# Mutational analysis of a minibinder against a bacterial ABM domain-containing protein

The target is a bacterial ABM domain-containing protein.

Target sequence: MTKFALYVPLEAKPGKEKDVAAFLKSALPLVDAEPGTISWFAIQEGPSSFAIFDTFNDEAGRDAHLNGKVAAALMEKVKTGDLFAKAPQIMKLEIIASKLPK

Starting binder sequence: MKEFEELLKKLDAGEAILKMISFVEELGEKGEYTVKERIKLVKRLVKKFKKEFEDEQERDNFVFWAKYYIKLLEKQ

This is the structural model for those sequences.
């Protein structure tokens, strides 16, 4: 039963939009290695606006993801200051209704 | 240091983290601070500046990213 989520809006620096998209795509193998991450979506909301939305069955899975390799890779990009205008905002959410594939 | 700390007070958490990282990285590049000294500085700044954010989400995000930065420094 999926009960927990993260929403992580990301704003690309001017001229870095394709690089952010590529970075997000490159994170898929890291996510695939996470048994507690039930779904994970990299989303483009506008020309320079992106987001990650992901879901978990429990807080332990969400905490493992936040302490995992995706977050570490994201921190590396924050450290260089190359892709993002500021550190991504991480929103912890509870899912109050869902429809998932069988 | 005081001028840097006053700048941080004017920023949201995402901006403050980037500025803090840039500042601490510069100290390392100049050879003024060892890795251990930079970790200690980051920890001190986190303790000082988490109280400056009235919003719980901003405080949590500031602490979260600072802890990850410390993990990166510890690997050096």
């Amino acid at each position: 039963m999926t009960k927990f989520a993260l929403y992580v809006p990301l704003e690309a620096k001017p001229g870095k939009e394709k690089d952010v998209a590529a970075f997000l795509k490159s994170a898929l193998p890291l996510v695939d290695a996470e048994p507690g991450t039930i779904s994970w979506f990299a989303i483009q909301e506008g020309p320079s606006s992106f987001a990650i939305f992901d879901t978990f069955n429990d807080e332990a899975g969400r905490d493992a993801h936040l302490n995992g390799k995706v977050a570490a890779a994201l921190m590396e990009k924050v450290k260089t200051g190359d892709l993002f205008a500021k550190a991504p905002q991480i929103m912890k959410l509870e899912i109050i209704a869902s429809k998932l594939p069988k | 240091m005081k001028e840097f700390e006053e700048l941080l007070k004017k920023l949201d958490a995402g901006e403050a983290i980037l500025k803090m990282i840039s500042f601490v990285e510069e100290l390392g590049e100049k050879g003024e601070y060892t890795v251990k000294e930079r970790i200690k500085l980051v920890k001190r700044l986190v303790k000082k500046f988490k109280k400056e954010f009235e919003d719980e989400q901003e405080r949590d995000n500031f602490v979260f990213w600072a802890k990850y930065y410390i993990k990166l420094l510890e690997k050096q």

All structures and effects on binding described here are computed, and none has been measured.

## 1. Gly14Asn

The first candidate carries Gly14Asn in binder helix 2, where glycine forms a backbone-to-backbone hydrogen bond with target Ala87. The variant is predicted to keep its affinity. Asn14 retains that bond, adds hydrogen bonds to the backbone of target Ala87 and Pro88, and rests against Lys86, Ala87 and Gln89. Packing lost at binder Tyr69 and Leu72 may offset these gains. The starting design remains the parent sequence, which is replaced only when a candidate improves on it.

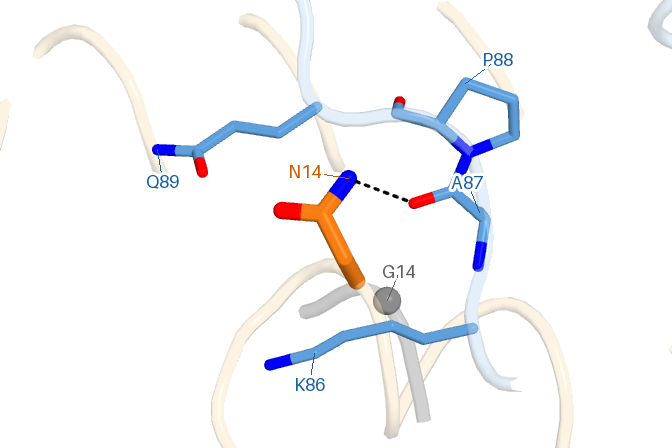
Gly14Asn, with the old residue in gray, the new in orange, and target Lys86, Ala87, Pro88 and Gln89 in blue. Each close-up shows one of several predicted models, with close polar atoms joined by dashes; the text counts only contacts that most of the models share.

## 2. Gln76Asn

Gln76Asn shortens the binder's last residue, which only grazes target Lys79. Following this mutation, the target is expected to be bound about as well as by the parent sequence. Asn76 has no persistent contact, suggesting that this position contributes little. The mutation is not kept.

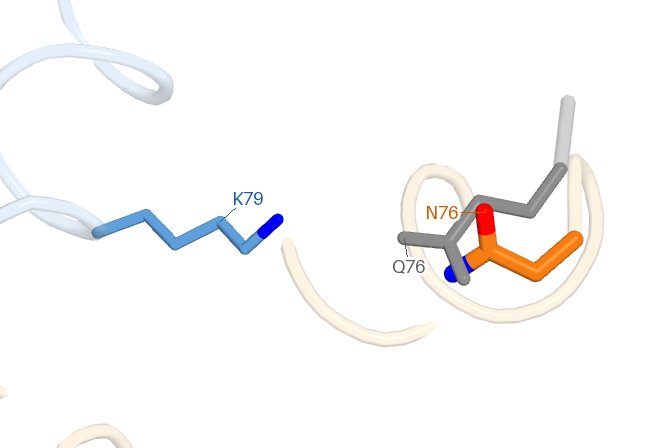
Gln76Asn beside target Lys79.

## 3. Asn61Thr, Phe64Ile and Tyr69His

These mutations lie in binder helix 4. Asn61 meets target Gln89 and Ile90 and hydrogen-bonds to the latter's backbone, Phe64 touches target Leu66 and Ile90, and Tyr69 touches target Met75 and Lys79. There is reason to expect that the combination makes binding neither stronger nor weaker. Thr61 preserves the hydrogen bond, and Ile64 keeps its partners while reaching target Lys92, perhaps compensating as His69 loses contact. The parent sequence stands.

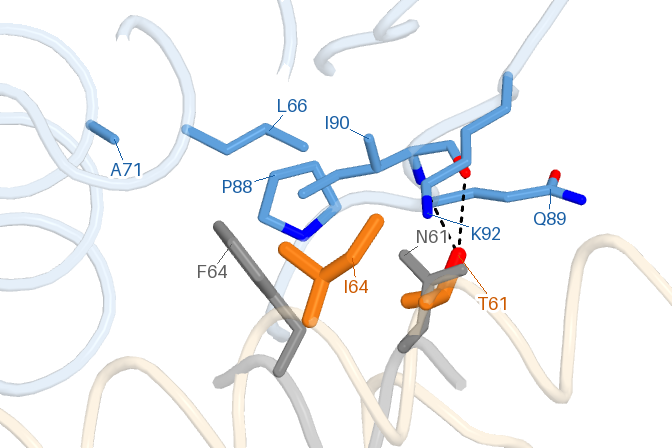
Phe64Ile and Asn61Thr near target Leu66, Gln89, Ile90 and Lys92.

## 4. Asn61Phe

Asn61Phe puts an aromatic ring in place of the amide that binds the backbone of target Ile90. Owing to this mutation, the complex is predicted to weaken, and the candidate is dropped. No reliable binding geometry emerges, but phenylalanine is plausibly too bulky, and its side chain cannot supply the hydrogen bond.

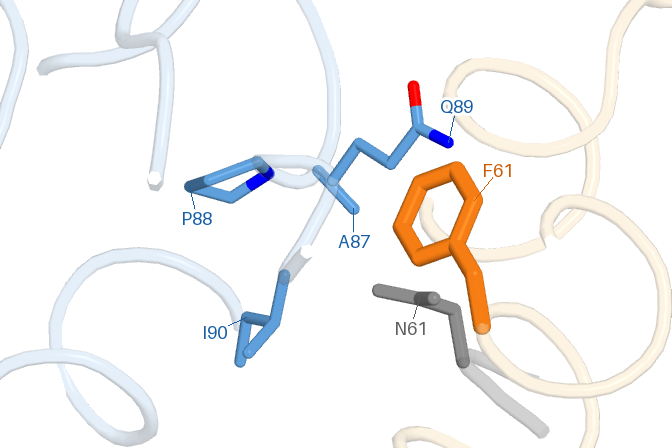
Asn61Phe with target Pro88, Gln89 and Ile90.

## 5. Ile21Thr, Asn61Ser and Lys71Gly

This candidate shrinks binder Ile21, which lies against target Met75 and Lys79; Asn61, which bonds to target Ile90; and Lys71, which brushes target Asn67. The variant keeps its computed affinity and is not adopted. Thr21 makes only marginal contact and Gly71 nothing steady, but Ser61 maintains the hydrogen bond. A small polar residue appears sufficient at position 61.

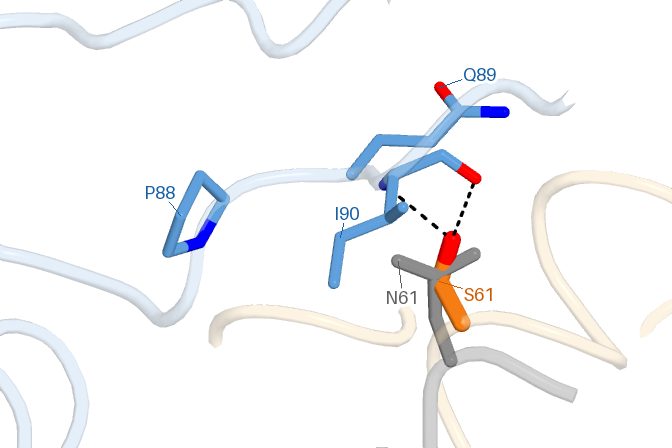
Asn61Ser beside target Pro88, Gln89 and Ile90.

## 6. Glu15Arg, Ile21Ser and Leu72Arg

Before these mutations, binder Glu15 touches target Lys86, Ile21 touches target Met75 and Lys79, and Leu72, in helix 4, touches target Met75 and Glu76. Following the changes, the target is predicted to be bound less well than by the parent sequence, which is retained. The new contacts cannot be assigned with confidence. Reduced hydrophobic cover for target Met75 and added positive charge near the target's lysines are both possible causes.

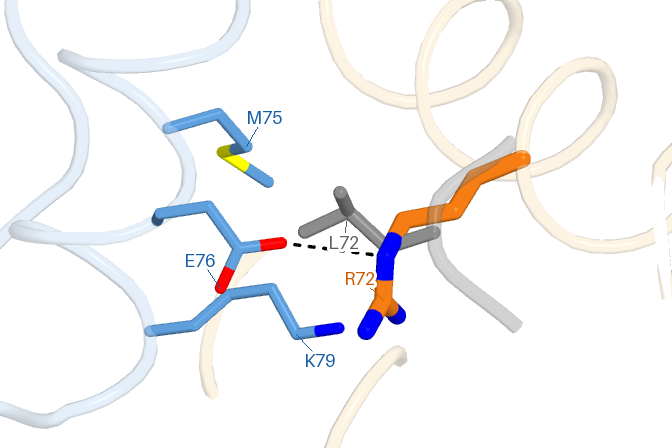
Leu72Arg with target Met75, Glu76 and Lys79.

## 7. Trp65Val

Trp65Val removes a large helix 4 side chain that contacts target Leu74, Met75, Ala87, Pro88 and Ile90 and hydrogen-bonds to the Pro88 backbone. There is reason to expect that binding becomes neither stronger nor weaker. Val65 reaches only target Met75, a loss of contact that leaves the outcome hard to explain. A new bond from binder Asn61 to the backbone of target Pro88 may partly compensate. The parent sequence keeps tryptophan.

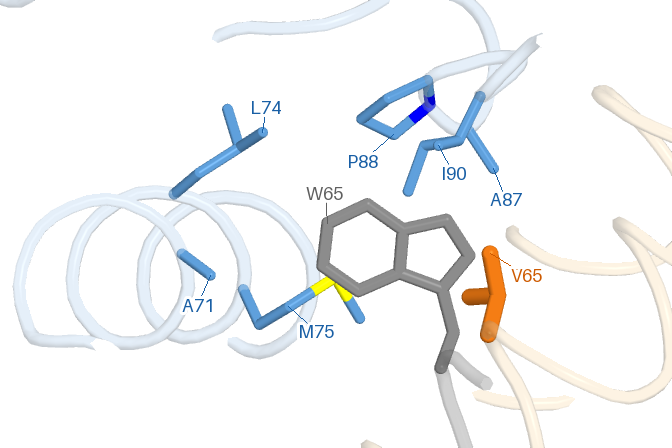
Trp65Val among target Leu74, Met75, Ala87, Pro88 and Ile90.

## 8. Asn61Arg

Asn61Arg introduces a long, charged side chain where asparagine meets target Gln89 and Ile90. Owing to this mutation, the modelled complex weakens, so asparagine stays. The variant has no dependable bound structure. Since serine and threonine are tolerated in combinations, while phenylalanine and arginine each carry a penalty, size is the likely constraint.

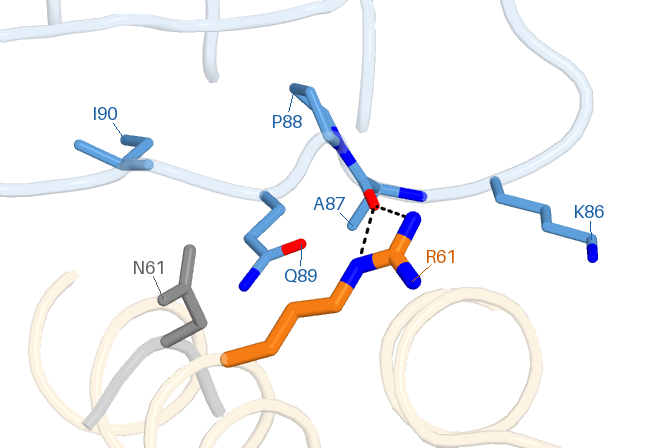
Asn61Arg near target Lys86, Pro88, Gln89 and Ile90.

## 9. Glu15Asn, Tyr69Glu and Leu72Ile

These mutations alter binder Glu15, next to target Lys86, along with Tyr69 and Leu72, which together cover target Met75, Glu76 and Lys79. The variant is predicted to lose affinity and is set aside. Its placement is uncertain. A carboxylate near target Met75 may be unfavorable, although the other mutations could equally be responsible.

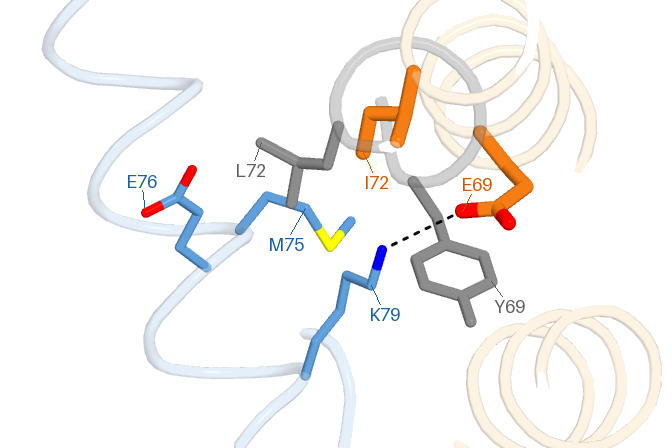
Leu72Ile and Tyr69Glu with target Met75, Glu76 and Lys79.

## 10. Tyr68Gln

Tyr68Gln replaces a helix 4 residue that hydrogen-bonds to the backbone of target Leu66, Asn67 and Gly68 and lies against Asn67, Ala71, Ala72 and Met75. Following this mutation, the target is predicted to be bound far better than by the parent sequence. Gln68 touches only target Met75, while binder Trp65 now also reaches target Val78. The contacts alone do not explain so large a gain; possibly the slimmer, flexible side chain lets the helix settle more comfortably. This candidate becomes the parent sequence.

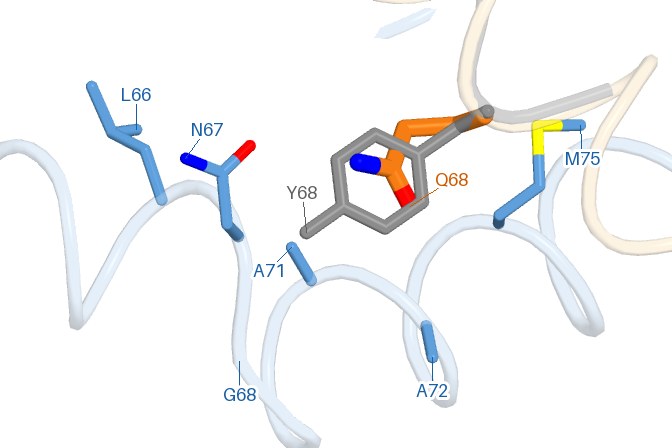
Tyr68Gln with target Leu66, Asn67, Gly68, Ala71, Ala72 and Met75.

## 11. Leu18Met, Phe64Lys and Leu72Gln

In the new parent sequence, binder Leu18 contacts target Val78, Ala85 and Lys86, Phe64 contacts target Leu66 and Ile90, and Leu72 contacts target Met75, Glu76 and Lys79. There is reason to expect that mutating all three makes binding much weaker. No trustworthy arrangement is obtained, and the candidate is discarded. Placing charged or polar groups at the hydrophobic contacts of positions 64 and 72 is a plausible cause, though no mutation is isolated.

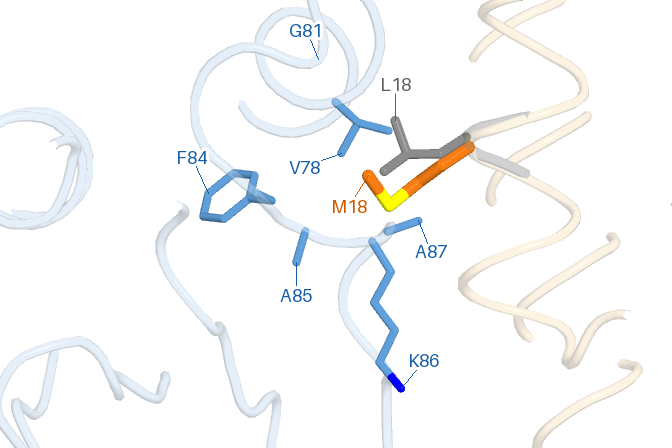
Leu18Met, overlaid on the earlier design's pose, near target Val78, Ala85 and Lys86.

## 12. Asp12Glu, Glu15Lys and Phe64Tyr

Asp12, in a binder loop, forms a salt bridge with target Lys86, which binder Glu15 also touches, and Phe64 rests on target Leu66 and Ile90. Owing to the three mutations, the complex is predicted to strengthen. Glu12 keeps the salt bridge and Lys15 makes little contact, while Tyr64 preserves the ring's packing and adds a hydrogen bond to the backbone of target Leu66. Elsewhere, binder Gln68 gains a hydrogen bond to target Asn67, and binder Glu25 loses its salt bridge to target Lys79. The new bonds may account for the gain, and all three mutations enter the parent sequence.

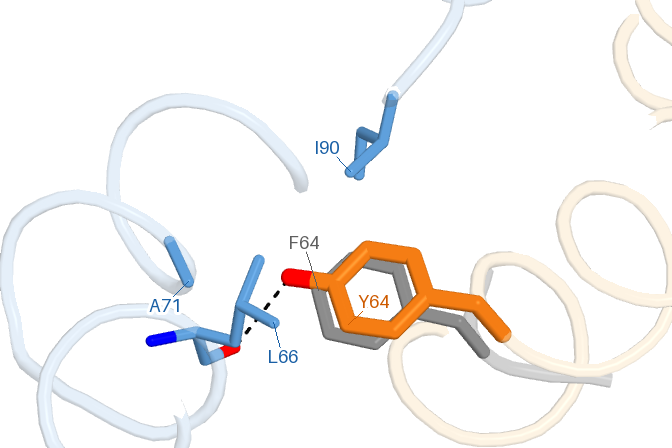
Phe64Tyr with target Leu66, Ala71 and Ile90.

## 13. Tyr64Phe

Tyr64Phe removes only the hydroxyl that bonds to the backbone of target Leu66. The variant loses predicted affinity. Phe64 still lies against target Leu66 and Ile90, but that bond disappears, as does the one between binder Gln68 and target Asn67. This isolated reversal suggests that the hydroxyl contributes to the preceding gain, and Tyr64 stays.

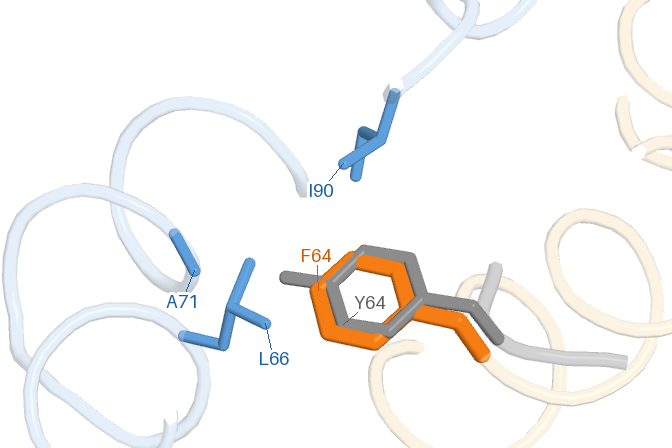
Tyr64Phe with target Leu66, Ala71 and Ile90.

## 14. Glu12Gln, Gly14Asn and Tyr64Arg

This candidate changes the binder residues that form the salt bridge to target Lys86 and hydrogen bonds to target Ala87 and Leu66. Following these mutations, the target is expected to be bound far worse than by the parent sequence, which stands. The contacts cannot be modelled reliably. Because Gly14Asn alone is neutral in the starting design, the lost charge at position 12 and lost ring at position 64 are likelier causes.

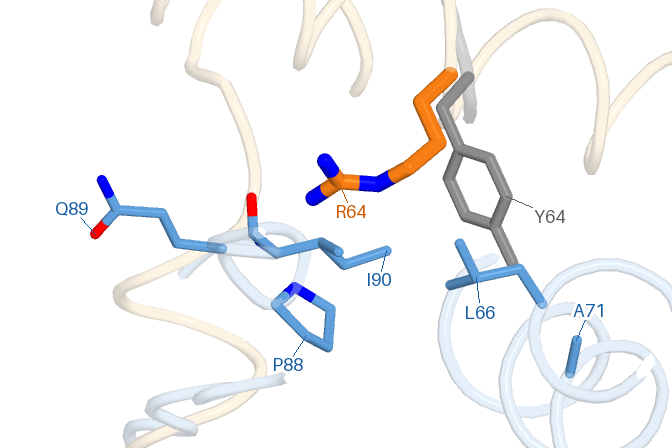
Tyr64Arg, overlaid on the earlier design's pose, near target Leu66, Ala71 and Ile90.

## 15. Glu12Asp, Gly14Asn and Tyr64Phe

The same binder positions, facing target Lys86, Ala87 and Leu66, now receive aspartate, asparagine and phenylalanine. There is reason to expect that this makes binding weaker. Asp12 only skims target Lys86, and the hydrogen bonds to target Leu66 and Asn67 vanish, although Asn14 adds bonds to the target backbone. The outcome resembles that of Tyr64Phe alone, so the missing hydroxyl may suffice to explain it. Nothing is carried forward.

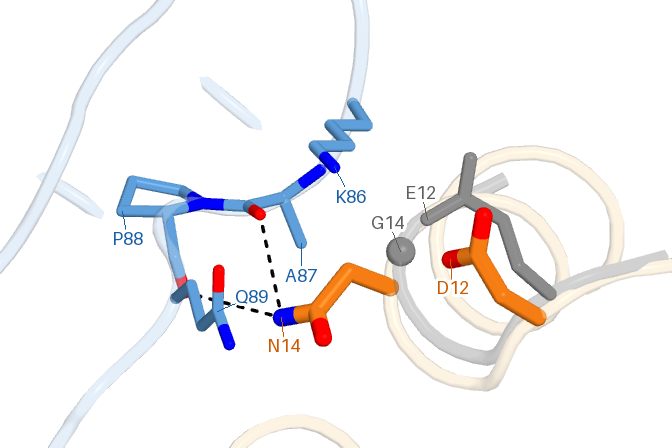
Gly14Asn and Glu12Asp beside target Lys86, Ala87, Pro88 and Gln89.

## 16. Lys40Glu

Lys40Glu reverses a charge in binder helix 3, at a site without lasting target contact. With this mutation, the complex is predicted to hold together as before. Glu40 also stays clear of the target, which probably explains the indifference. The parent sequence is unchanged.

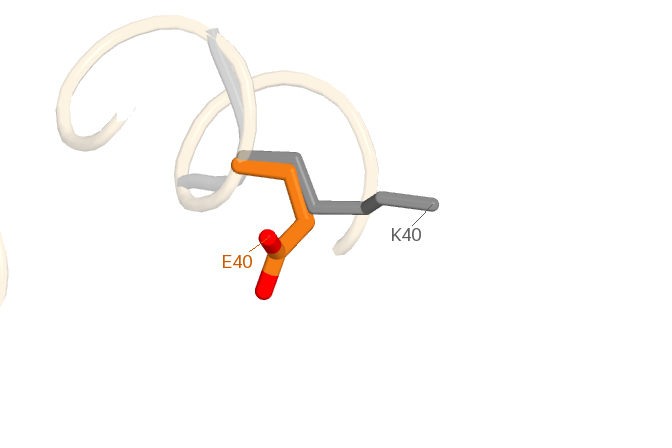
Lys40Glu, with no target residue near enough to be drawn.

## 17. Leu18Gly

Leu18Gly removes a helix 2 side chain that leans on target Lys86. The variant is computed to lose affinity and is not kept. Gly18 makes no stable contact, so the penalty may reflect both lost packing and glycine's tendency to destabilize helices.

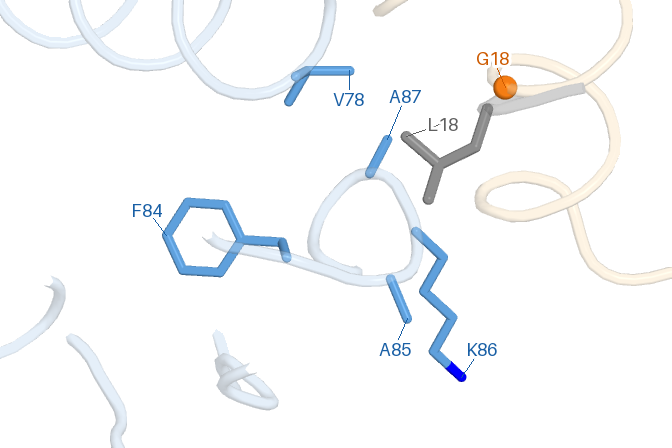
Leu18Gly near target Val78, Ala85, Lys86 and Ala87.

## 18. Gly14Asp, Ile21Tyr and Glu25Asp

Along binder helix 2, Gly14 bonds to the backbone of target Ala87, while Ile21 and Glu25 touch target Lys79. Following the three mutations, the target is predicted to be bound far worse than by the parent sequence, which is retained. Asp14 and Asp25 form salt bridges with target Lys86 and Lys79, respectively, and Tyr21 meets target Met75 and Lys79. However, binder Glu12 loses its salt bridge, and binder Ile17 and Leu72 part from target Ala87 and Met75. Asp14 may compete with Glu12, or the bulkier Tyr21 may displace the helices.

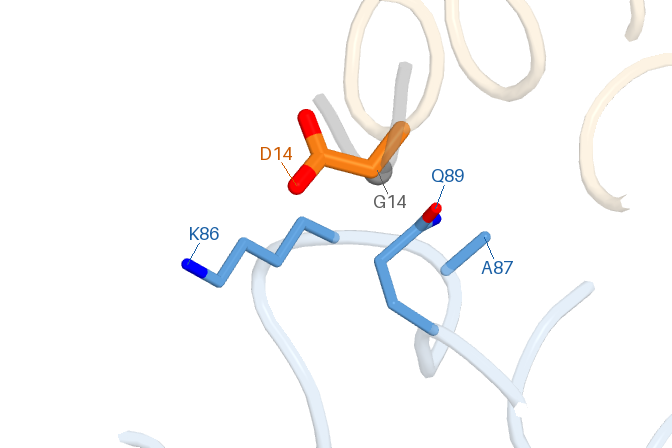
Gly14Asp beside target Lys86, Ala87 and Gln89.

## The final design and what the target favors

The best design is candidate 12, which carries Asp12Glu, Glu15Lys, Phe64Tyr and Tyr68Gln. Its interface is modelled with confidence, and it is predicted to bind far better than the starting design.

Final binder sequence: MKEFEELLKKLEAGKAILKMISFVEELGEKGEYTVKERIKLVKRLVKKFKKEFEDEQERDNFVYWAKQYIKLLEKQ

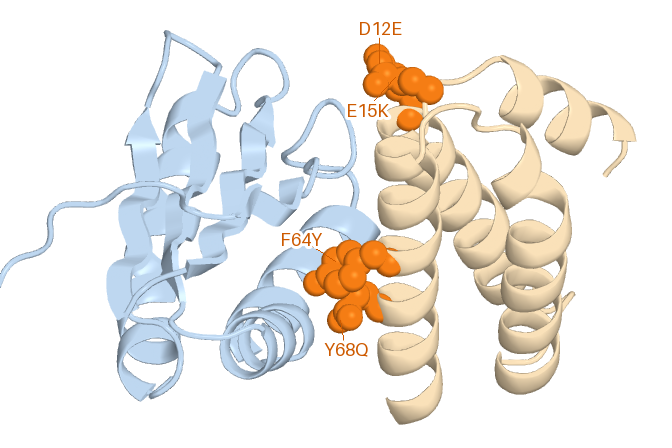
The final complex, with the target in pale blue, the binder in pale orange and side chains that differ from the start as orange spheres.

On binder helix 4, the predictions favor glutamine over tyrosine at position 68, facing target Asn67 and Met75, and tyrosine at position 64, which combines hydrophobic packing with a bond to the backbone of target Leu66. Position 61 suits a small polar side chain able to bond to the backbone of target Ile90. Binder Trp65, Tyr69 and Leu72 cover the surface around target Met75, although the starting design tolerates valine at 65 and, in combination, histidine at 69.

On helix 2 and the preceding loop, the favored design has leucine at 18 and an acidic residue at 12, both facing target Lys86. Binder Gly14 and Ile17 hold target Ala87, and binder Ile21 and Glu25 meet target Lys79.

The predictions argue against large side chains at 61, glycine at 18 and removal of the hydroxyl at 64. Less certainly, because the evidence comes from combined mutations, they also disfavor positive charge at 64, negative charge at 69, polar or charged residues at 72, and new salt bridges gained at the expense of existing packing.